A nanobody against a DUF1273 domain-containing protein

The target was a DUF1273 domain-containing protein from Bacillota.

Target sequence: MRKTCALTGHRELSPDFDKNTLYDRLEEMIRSGCDRFLCGMAAGFDLAALECLVDLREKYRITLVACVPYLGQERGFPEPEKERYRRLMGMCDEKVILAGRYEAGCLLLRNRYMAVRADVVLAYCERGHGGTAYTVRYAQQHGVPVEFVKFHQKKED

Starting nanobody, numbered sequentially along the chain: EVQLVESGGGQVETGGSLRLSCQASGSTFPPLLMAWFRQRPGKEREFVATIIIIFGVTTYGSSVKGRFTISRDNAKSTVYLQMNSLKPEDTAVYYCYANWKRGSSWGQGTQVTVSS

Structure prediction before any mutation:
């Protein structure tokens, strides 16, 4: 069965963040039936996950969808993240543009759109407040399953 | 495959009005979002307006806000663009765009020409 997975996570990554763990988790999502991934294109988790998915294209046929809250989203990013954003945007198969410029509430609107369009949400959420926590609750309220990715100290062998 | 058919384009004088329509066919489900984009002569395709059907929310490009209104037919997968107070700068090919849970489609476009 083919499923759509929406990605949500914090813009600031904890020191325990591990891109290899994220890669493995995303591969698990693909193997469980996800072939379409929605990315909100925010700095932090979103772009890291999208990089993992670009790498996973070497092994799997998957569709990457950029869900852009407004044109010019990257303007306020740090310079390394602006370059990362532009490169990854060029690798997405589809783009959904929710607003032509910043409008109050457009980030939450993007998050809601992603949640209701998805069959499952993969969340990196360490706090009970903020946009990621809101997206998790919104998905749950609308009957969309939420799965979590956790980043802990490296597992002892 | 879903098909989008635009209509309502034509010529109009500055200050005039036109109403574009876009009918989606080939799907049993309504789209999640419909939008209008336009391509002005020598320019890249640009955002005009979006209706996010599942939320009943509309958004507009800054150059058309207050003059253009996007709406939809409750009974059908049809979206409209009411264009008022038209300016020569609004001369463009207008494209309908629709997004479903599993994909998106573009229309062929309809020409709008605003004369001085």
């Amino acid at each position: 069965m083919r499923k759509t997975c929406a990605l949500t996570g914090h813009r600031e990554l904890s020191p325990d963040f591990d891109k290899n763990t994220l890669y493995d988790r995303l591969e698990e999502m693909i193997r469980s039936g996800c072939d379409r991934f929605l990315c909100g294109m925010a700095a932090g988790f979103d772009l890291a996950a999208l990089e993992c998915l670009v790498d996973l294209r070497e092994k799997y046929r998957i569709t990457l969808v950029a869900c852009v809250p407004y044109l010019g989203q990257e303007r306020g990013f740090p310079e390394p993240e602006k370059e990362r954003y532009r490169r990854l945007m060029g690798m997405c198969d589809e783009k959904v543009i929710l607003a032509g410029r910043y409008e109050a509430g457009c980030l939450l609107l993007r998050n809601r759109y992603m949640a209701v369009r998805a069959d499952v949400v993969l969340a990196y959420c360490e706090r009970g407040h903020g946009g990621t926590a809101y997206t998790v609750r919104y998905a749950q309220q609308h009957g969309v399953p939420v799965e979590f990715v956790k980043f802990h100290q490296k597992k002892e062998d | 495959e879903v098909q989008l058919v635009e209509s309502g384009g034509g010529q109009v004088e500055t200050g005039g009005s036109l109403r574009l329509s876009c009918q989606a066919s080939g799907s049993t489900f309504p789209p999640l979002l419909m939008a209008w984009f336009r391509q002005r002569p020598g320019k890249e395709r640009e955002f005009v307006a979006t209706i996010i059907i599942i939320f009943g929310v509309t958004t507009y490009g800054s150059s058309v806000k207050g003059r253009f209104t996007i709406s939809r037919d409750n009974a059908k997968s049809t979206v409209y663009l009411q264009m008022n107070s038209l300016k020569p700068e609004d001369t463009a090919v207008y494209y309908c765009y629709a997004n479903w849970k599993r994909g998106s489609s573009w229309g062929q476009g309809t020409q709008v020409t605003v004369s001085s």

Structures were computed rather than measured, and the effect of each mutation was inferred from how a prediction model rated the interface.

Step 1. S104R replaced a serine in the binder's CDR3 that only grazed target Glu94. Predicted affinity fell, and the starting design remained the current lead. The mutant had no reliable modelled pose, so its contacts could not be read. An arginine near a glutamate might have formed a salt bridge, but a long, flexible side chain needs room and a suitable direction as well as a partner. The old contact alone did not explain the decline.

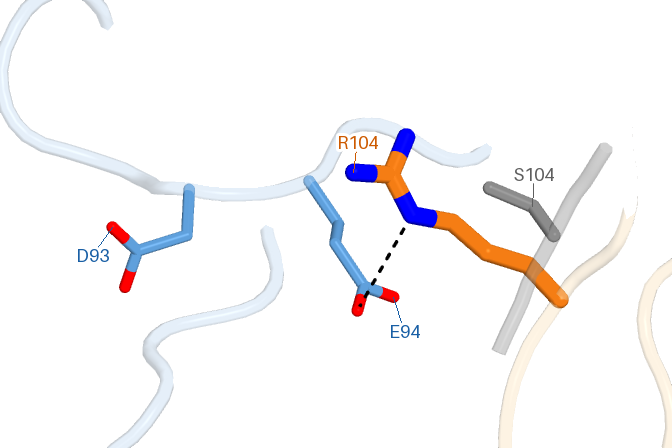
S104R is shown with target Asp93 and Glu94, with the old side chain in gray, the new one in orange and the target's residues in blue. The close-ups each come from a single predicted structure, whose polar contacts are dashed; the text counts only contacts that most of the models share.

Step 2. I54T altered a CDR2 isoleucine that lay against Tyr113 and Val116 on a target helix. The predicted effect was strongly negative, and the mutation was dropped. The model could no longer place the binder with confidence. Threonine keeps the branched shape of isoleucine but is shorter and carries a hydroxyl, so it probably gave poorer cover to this largely nonpolar patch.

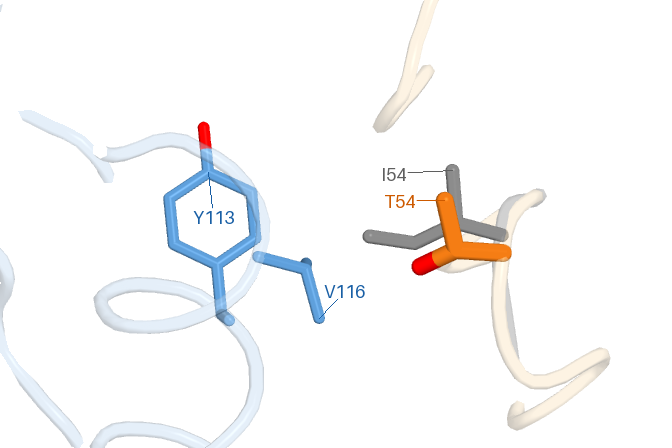
A close-up of I54T includes target Tyr113 and Val116.

Step 3. L32W enlarged a CDR1 leucine that rested on target Tyr113 and Arg117. Predicted binding was essentially unchanged, and the current lead stayed in place. Trp32 kept both contacts and also reached target Val116. Elsewhere, binder Phe47 gained packing on target Ile97 and binder Ile52 on target Tyr113, while binder Lys101 stopped packing against target Arg117. The position evidently had room for a large ring, but the extra contact brought no net benefit.

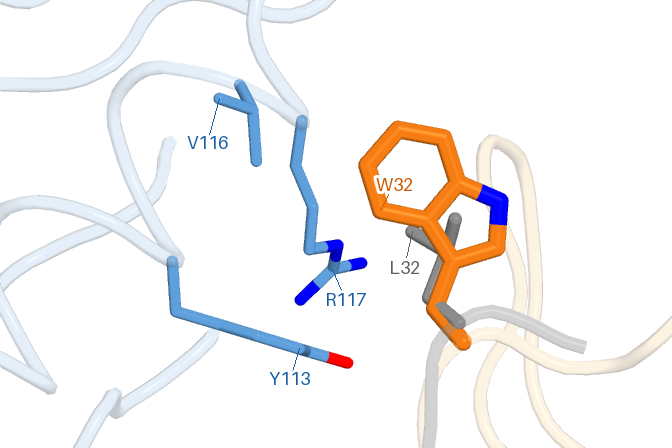
L32W appears beside target Tyr113, Val116 and Arg117.

Step 4. F55Y added a hydroxyl to the CDR2 phenylalanine that packed against target Leu109, Arg112 and Tyr113. Predicted affinity dropped sharply, and Phe55 was retained. No dependable pose emerged for the mutant. Since the two residues differ only at the tip of the ring, a likely reading is that the site had no room for the hydroxyl, or buried it without a hydrogen-bonding partner.

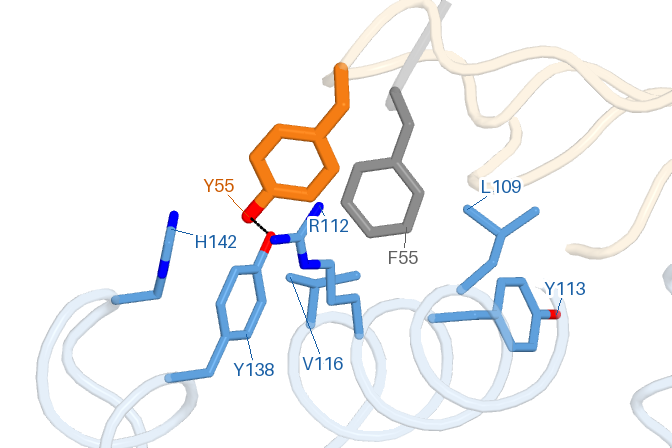
F55Y is drawn among target Leu109, Arg112, Tyr113, Val116, Tyr138 and His142.

Step 5. I52L exchanged another CDR2 isoleucine, which touched target Leu98 and Leu109, for its isomer. This design was far inferior by the score and was set aside. Its placement on the target was uncertain. Leucine matches isoleucine in size and hydrophobicity but branches one carbon further from the backbone. That suggested a need for a particular shape, either to fit between the target's leucines or to support the binder's own loop.

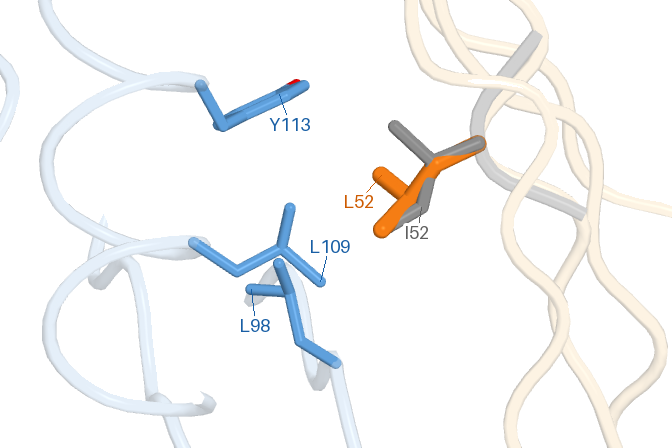
The view of I52L shows target Leu98, Leu109 and Tyr113.

Step 6. F55H put an imidazole in place of the phenyl ring that met target Leu109, Arg112 and Tyr113. The mutant was predicted to bind much more weakly, so the current lead was kept. The model did not settle on a trustworthy complex. Histidine is flat and aromatic, but it is smaller than phenylalanine and has two polar nitrogens. Together with the tyrosine result, this implied that the site called for a nonpolar surface and that a ring alone was not enough.

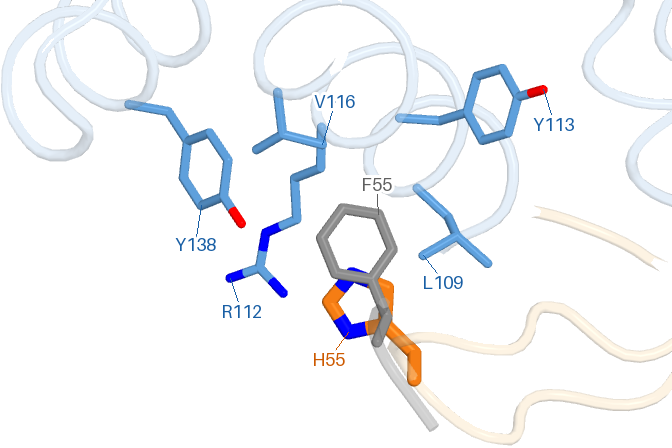
F55H is shown with target Leu109, Arg112, Tyr113, Val116 and Tyr138.

Step 7. I52W placed the largest side chain where binder Ile52 had contacted target Leu98 and Leu109. Predicted binding was greatly reduced, and the mutation was not carried forward. There was no reliable pose to inspect, but the rigid indole may simply have been too large for the space. With leucine also poorly tolerated, the position looked like a close fit that hydrophobicity alone could not satisfy.

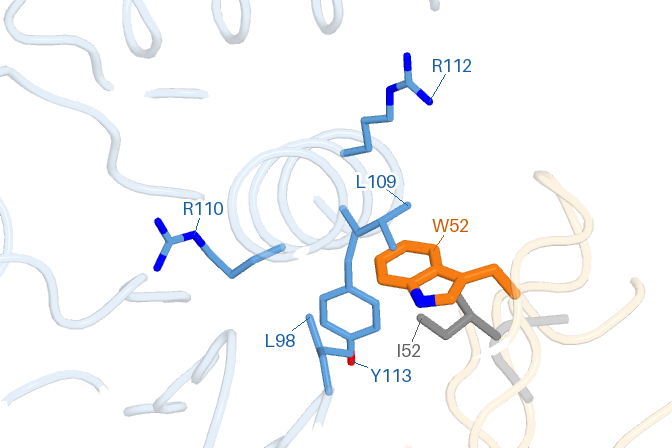
I52W is pictured near target Leu98, Leu109, Arg110, Arg112 and Tyr113.

Step 8. F55A cut binder Phe55 back to a methyl group, removing the ring that lay on target Leu109, Arg112 and Tyr113. Predicted affinity fell steeply, and the starting design was still the current lead. The binder's position again became uncertain. Alanine adds neither polarity nor crowding, so the loss most likely reflected missing packing. The site appeared to need nonpolar bulk.

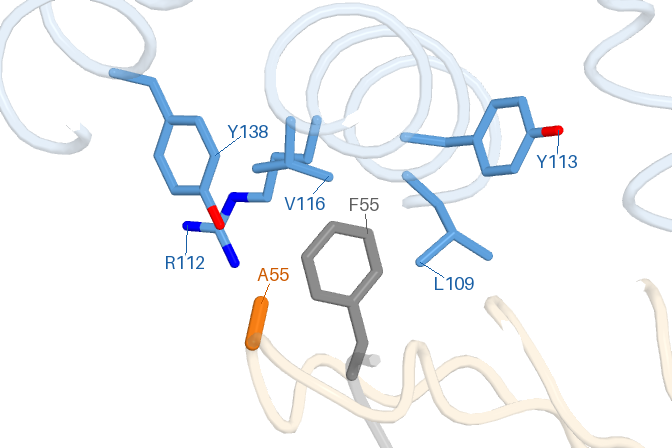
A close-up of F55A includes target Leu109, Arg112, Tyr113, Val116 and Tyr138.

Step 9. L32Y introduced a phenol ring at the CDR1 position where leucine touched target Tyr113 and Arg117. Predicted affinity rose, and this design became the current lead. Tyr32 packed on the same two residues. Binder Phe47 gained contact with target Ile97, binder Ile52 gained contact with target Tyr113, and binder Lys101 lost its packing on target Arg117. Binder Arg102 also came close to the like charge of target Arg2. The same packing shifts had accompanied tryptophan without benefit, so the contacts did not account for the gain.

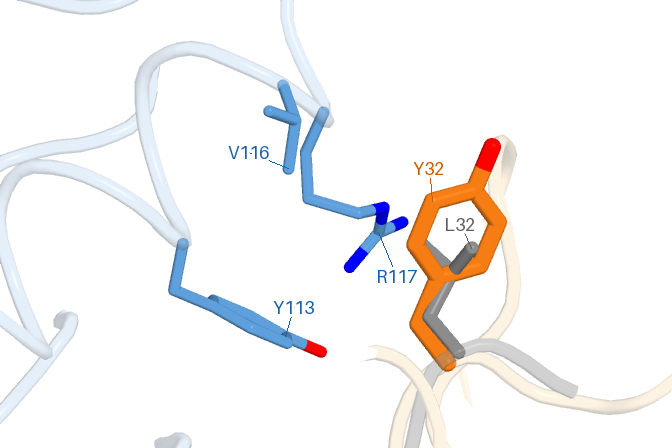
L32Y is drawn with target Tyr113, Val116 and Arg117.

Step 10. Y32G removed the side chain of binder Tyr32, which had been lying against target Tyr113 and Arg117. Predicted binding improved, and the glycine design took over as the current lead. Gly32 made only marginal contact with those two residues, and binder Asn99 lost a hydrogen bond to target Arg117. These losses did not explain the outcome, though they suggested that side-chain packing at position 32 was dispensable. Glycine allows backbone angles that other residues disfavor and may have let CDR1 settle more comfortably.

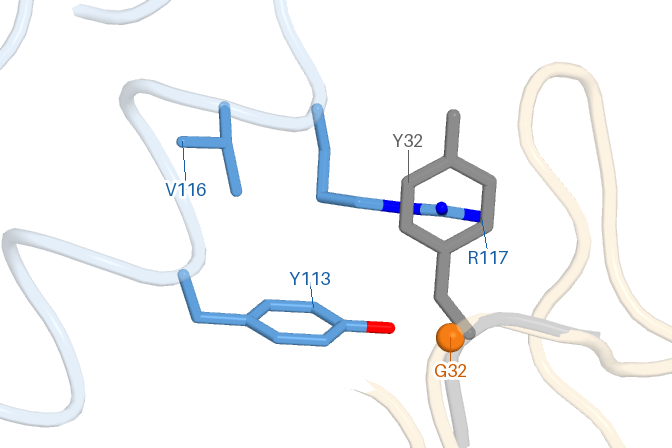
Y32G appears beside target Tyr113, Val116 and Arg117.

Step 11. T50I, made on the Gly32 design, replaced a CDR2 threonine that was hydrogen-bonded to the backbone of target Ile97. The predicted effect was negative, and Thr50 was kept. Ile50 packed on target Leu98 but no longer made the hydrogen bond, and binder Leu33 lost contact with target Val96. The backbone of this target strand probably favored a polar partner, and the added hydrophobic contact did not make up for losing one.

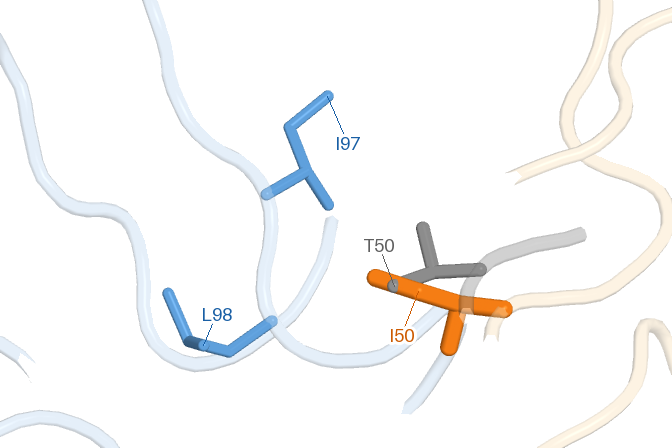
The view of T50I shows target Ile97 and Leu98.

Step 12. W100D changed a CDR3 tryptophan whose backbone formed a hydrogen bond with target Arg117. The mutant was inferior by the score and was discarded. Asp100 made a salt bridge with that arginine, and binder Lys101 gained packing on it along with a backbone hydrogen bond to target Thr4. However, binder Arg102 lost its hydrogen bond to target Thr4 and its salt bridge with target Asp35, and binder Tyr97 lost its hydrogen bond to the backbone of target Lys95. The tryptophan may have helped to shape CDR3, so that the new charge pair came at the cost of a rearranged loop.

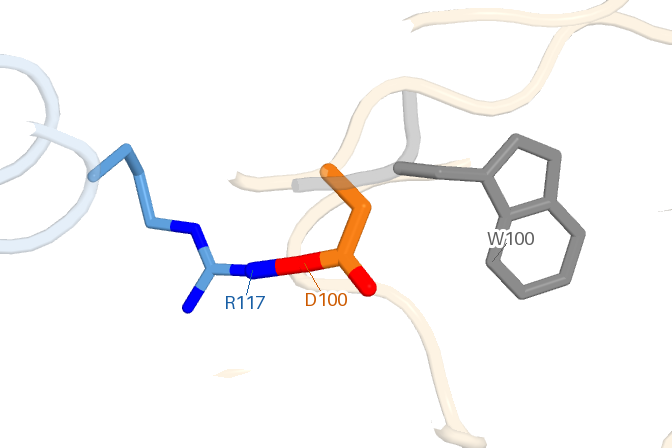
W100D is shown with target Arg117.

Step 13. R102W replaced the CDR3 arginine that packed on target Arg2, hydrogen-bonded to Thr4 and formed a salt bridge with Asp35. Predicted affinity stayed about level, and the current lead was retained. Trp102 only brushed target Arg36. Binder Lys101 gained packing on target Arg117, while binder Tyr97 lost its bond to the backbone of target Lys95. The arginine's polar contacts apparently contributed little overall, perhaps because water competed for them or because the nearby positive charge of target Arg2 offset them.

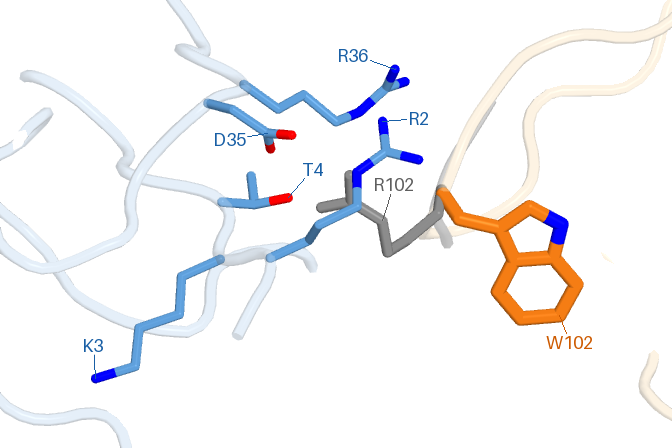
R102W is drawn among target Arg2, Lys3, Thr4, Asp35 and Arg36.

Step 14. F55M substituted a flexible, sulfur-containing chain for the binder's ring against target Leu109, Arg112 and Tyr113. This design was predicted to bind more weakly, and Phe55 stayed. Met55 still reached all three residues. Binder Ser104 gained packing on target Glu94, and binder Tyr97 lost its bond to the backbone of target Lys95. Methionine probably supplied some of the nonpolar bulk the site needed, without the broad, rigid face of phenylalanine. The decline was milder than with tyrosine, histidine or alanine, although those had been tested before Gly32 was in place.

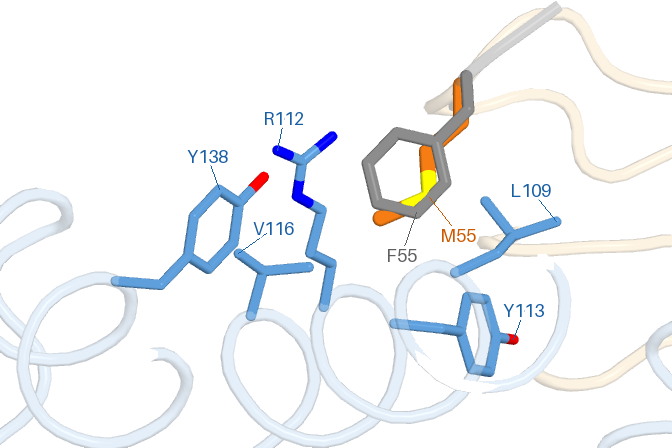
A close-up of F55M includes target Leu109, Arg112, Tyr113, Val116 and Tyr138.

Step 15. I54E put a negative charge at binder position 54, where isoleucine packed on target Tyr113 in the current lead. Predicted binding was reduced, and the mutation was dropped. Glu54 touched target Val116 and formed a salt bridge with Arg117, but the Tyr113 contact disappeared, as did the hydrogen bond from the backbone of binder Trp100 to target Arg117. As with threonine, a polar side chain seemed a poor substitute for nonpolar packing here, even with an opposite charge within reach.

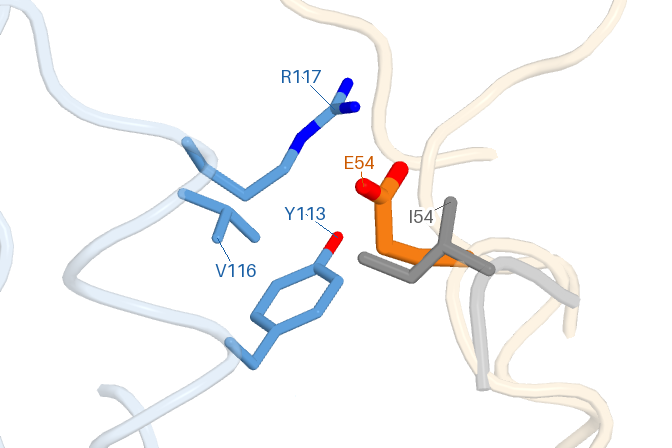
I54E appears beside target Tyr113, Val116 and Arg117.

The best design overall came from step 10 and differed from the start only by L32G. It was far superior to the starting nanobody by the score, and its interface was modelled with confidence.

Final sequence: EVQLVESGGGQVETGGSLRLSCQASGSTFPPGLMAWFRQRPGKEREFVATIIIIFGVTTYGSSVKGRFTISRDNAKSTVYLQMNSLKPEDTAVYYCYANWKRGSSWGQGTQVTVSS

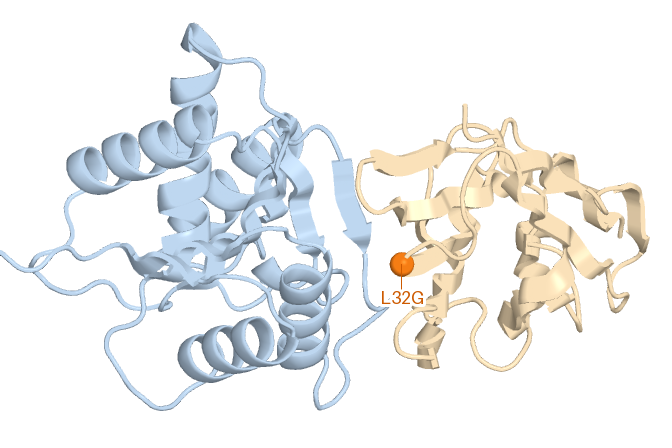
The whole final complex is shown with the target in pale blue, the binder in pale orange and the changed position, L32G, as orange spheres.

For this target, the predictions favored a closely fitted hydrophobic CDR2 against Leu98 and the helix bearing Leu109, Arg112 and Tyr113. The binder was best served by Ile52, Ile54 and Phe55, with a specific shape at position 52, a nonpolar side chain at 54 and a plain phenyl ring at 55. Binder Thr50 offered a useful hydroxyl to the backbone of target Ile97, and Trp100 was preferred to aspartate. Glycine did best of the residues tried at position 32, while position 102 accepted either arginine or tryptophan. Binder Leu33, Phe37, Phe47, Val57, Thr59, Tyr97 and Asn99 also contacted the target, but none was varied.

The predictions argued against adding polarity at binder positions 54 and 55, shrinking Phe55, reshaping or enlarging Ile52, making Thr50 hydrophobic or placing arginine at 104. They also gave no support to trading existing residues for salt bridges with target Arg117, since both mutations that formed one lowered predicted affinity.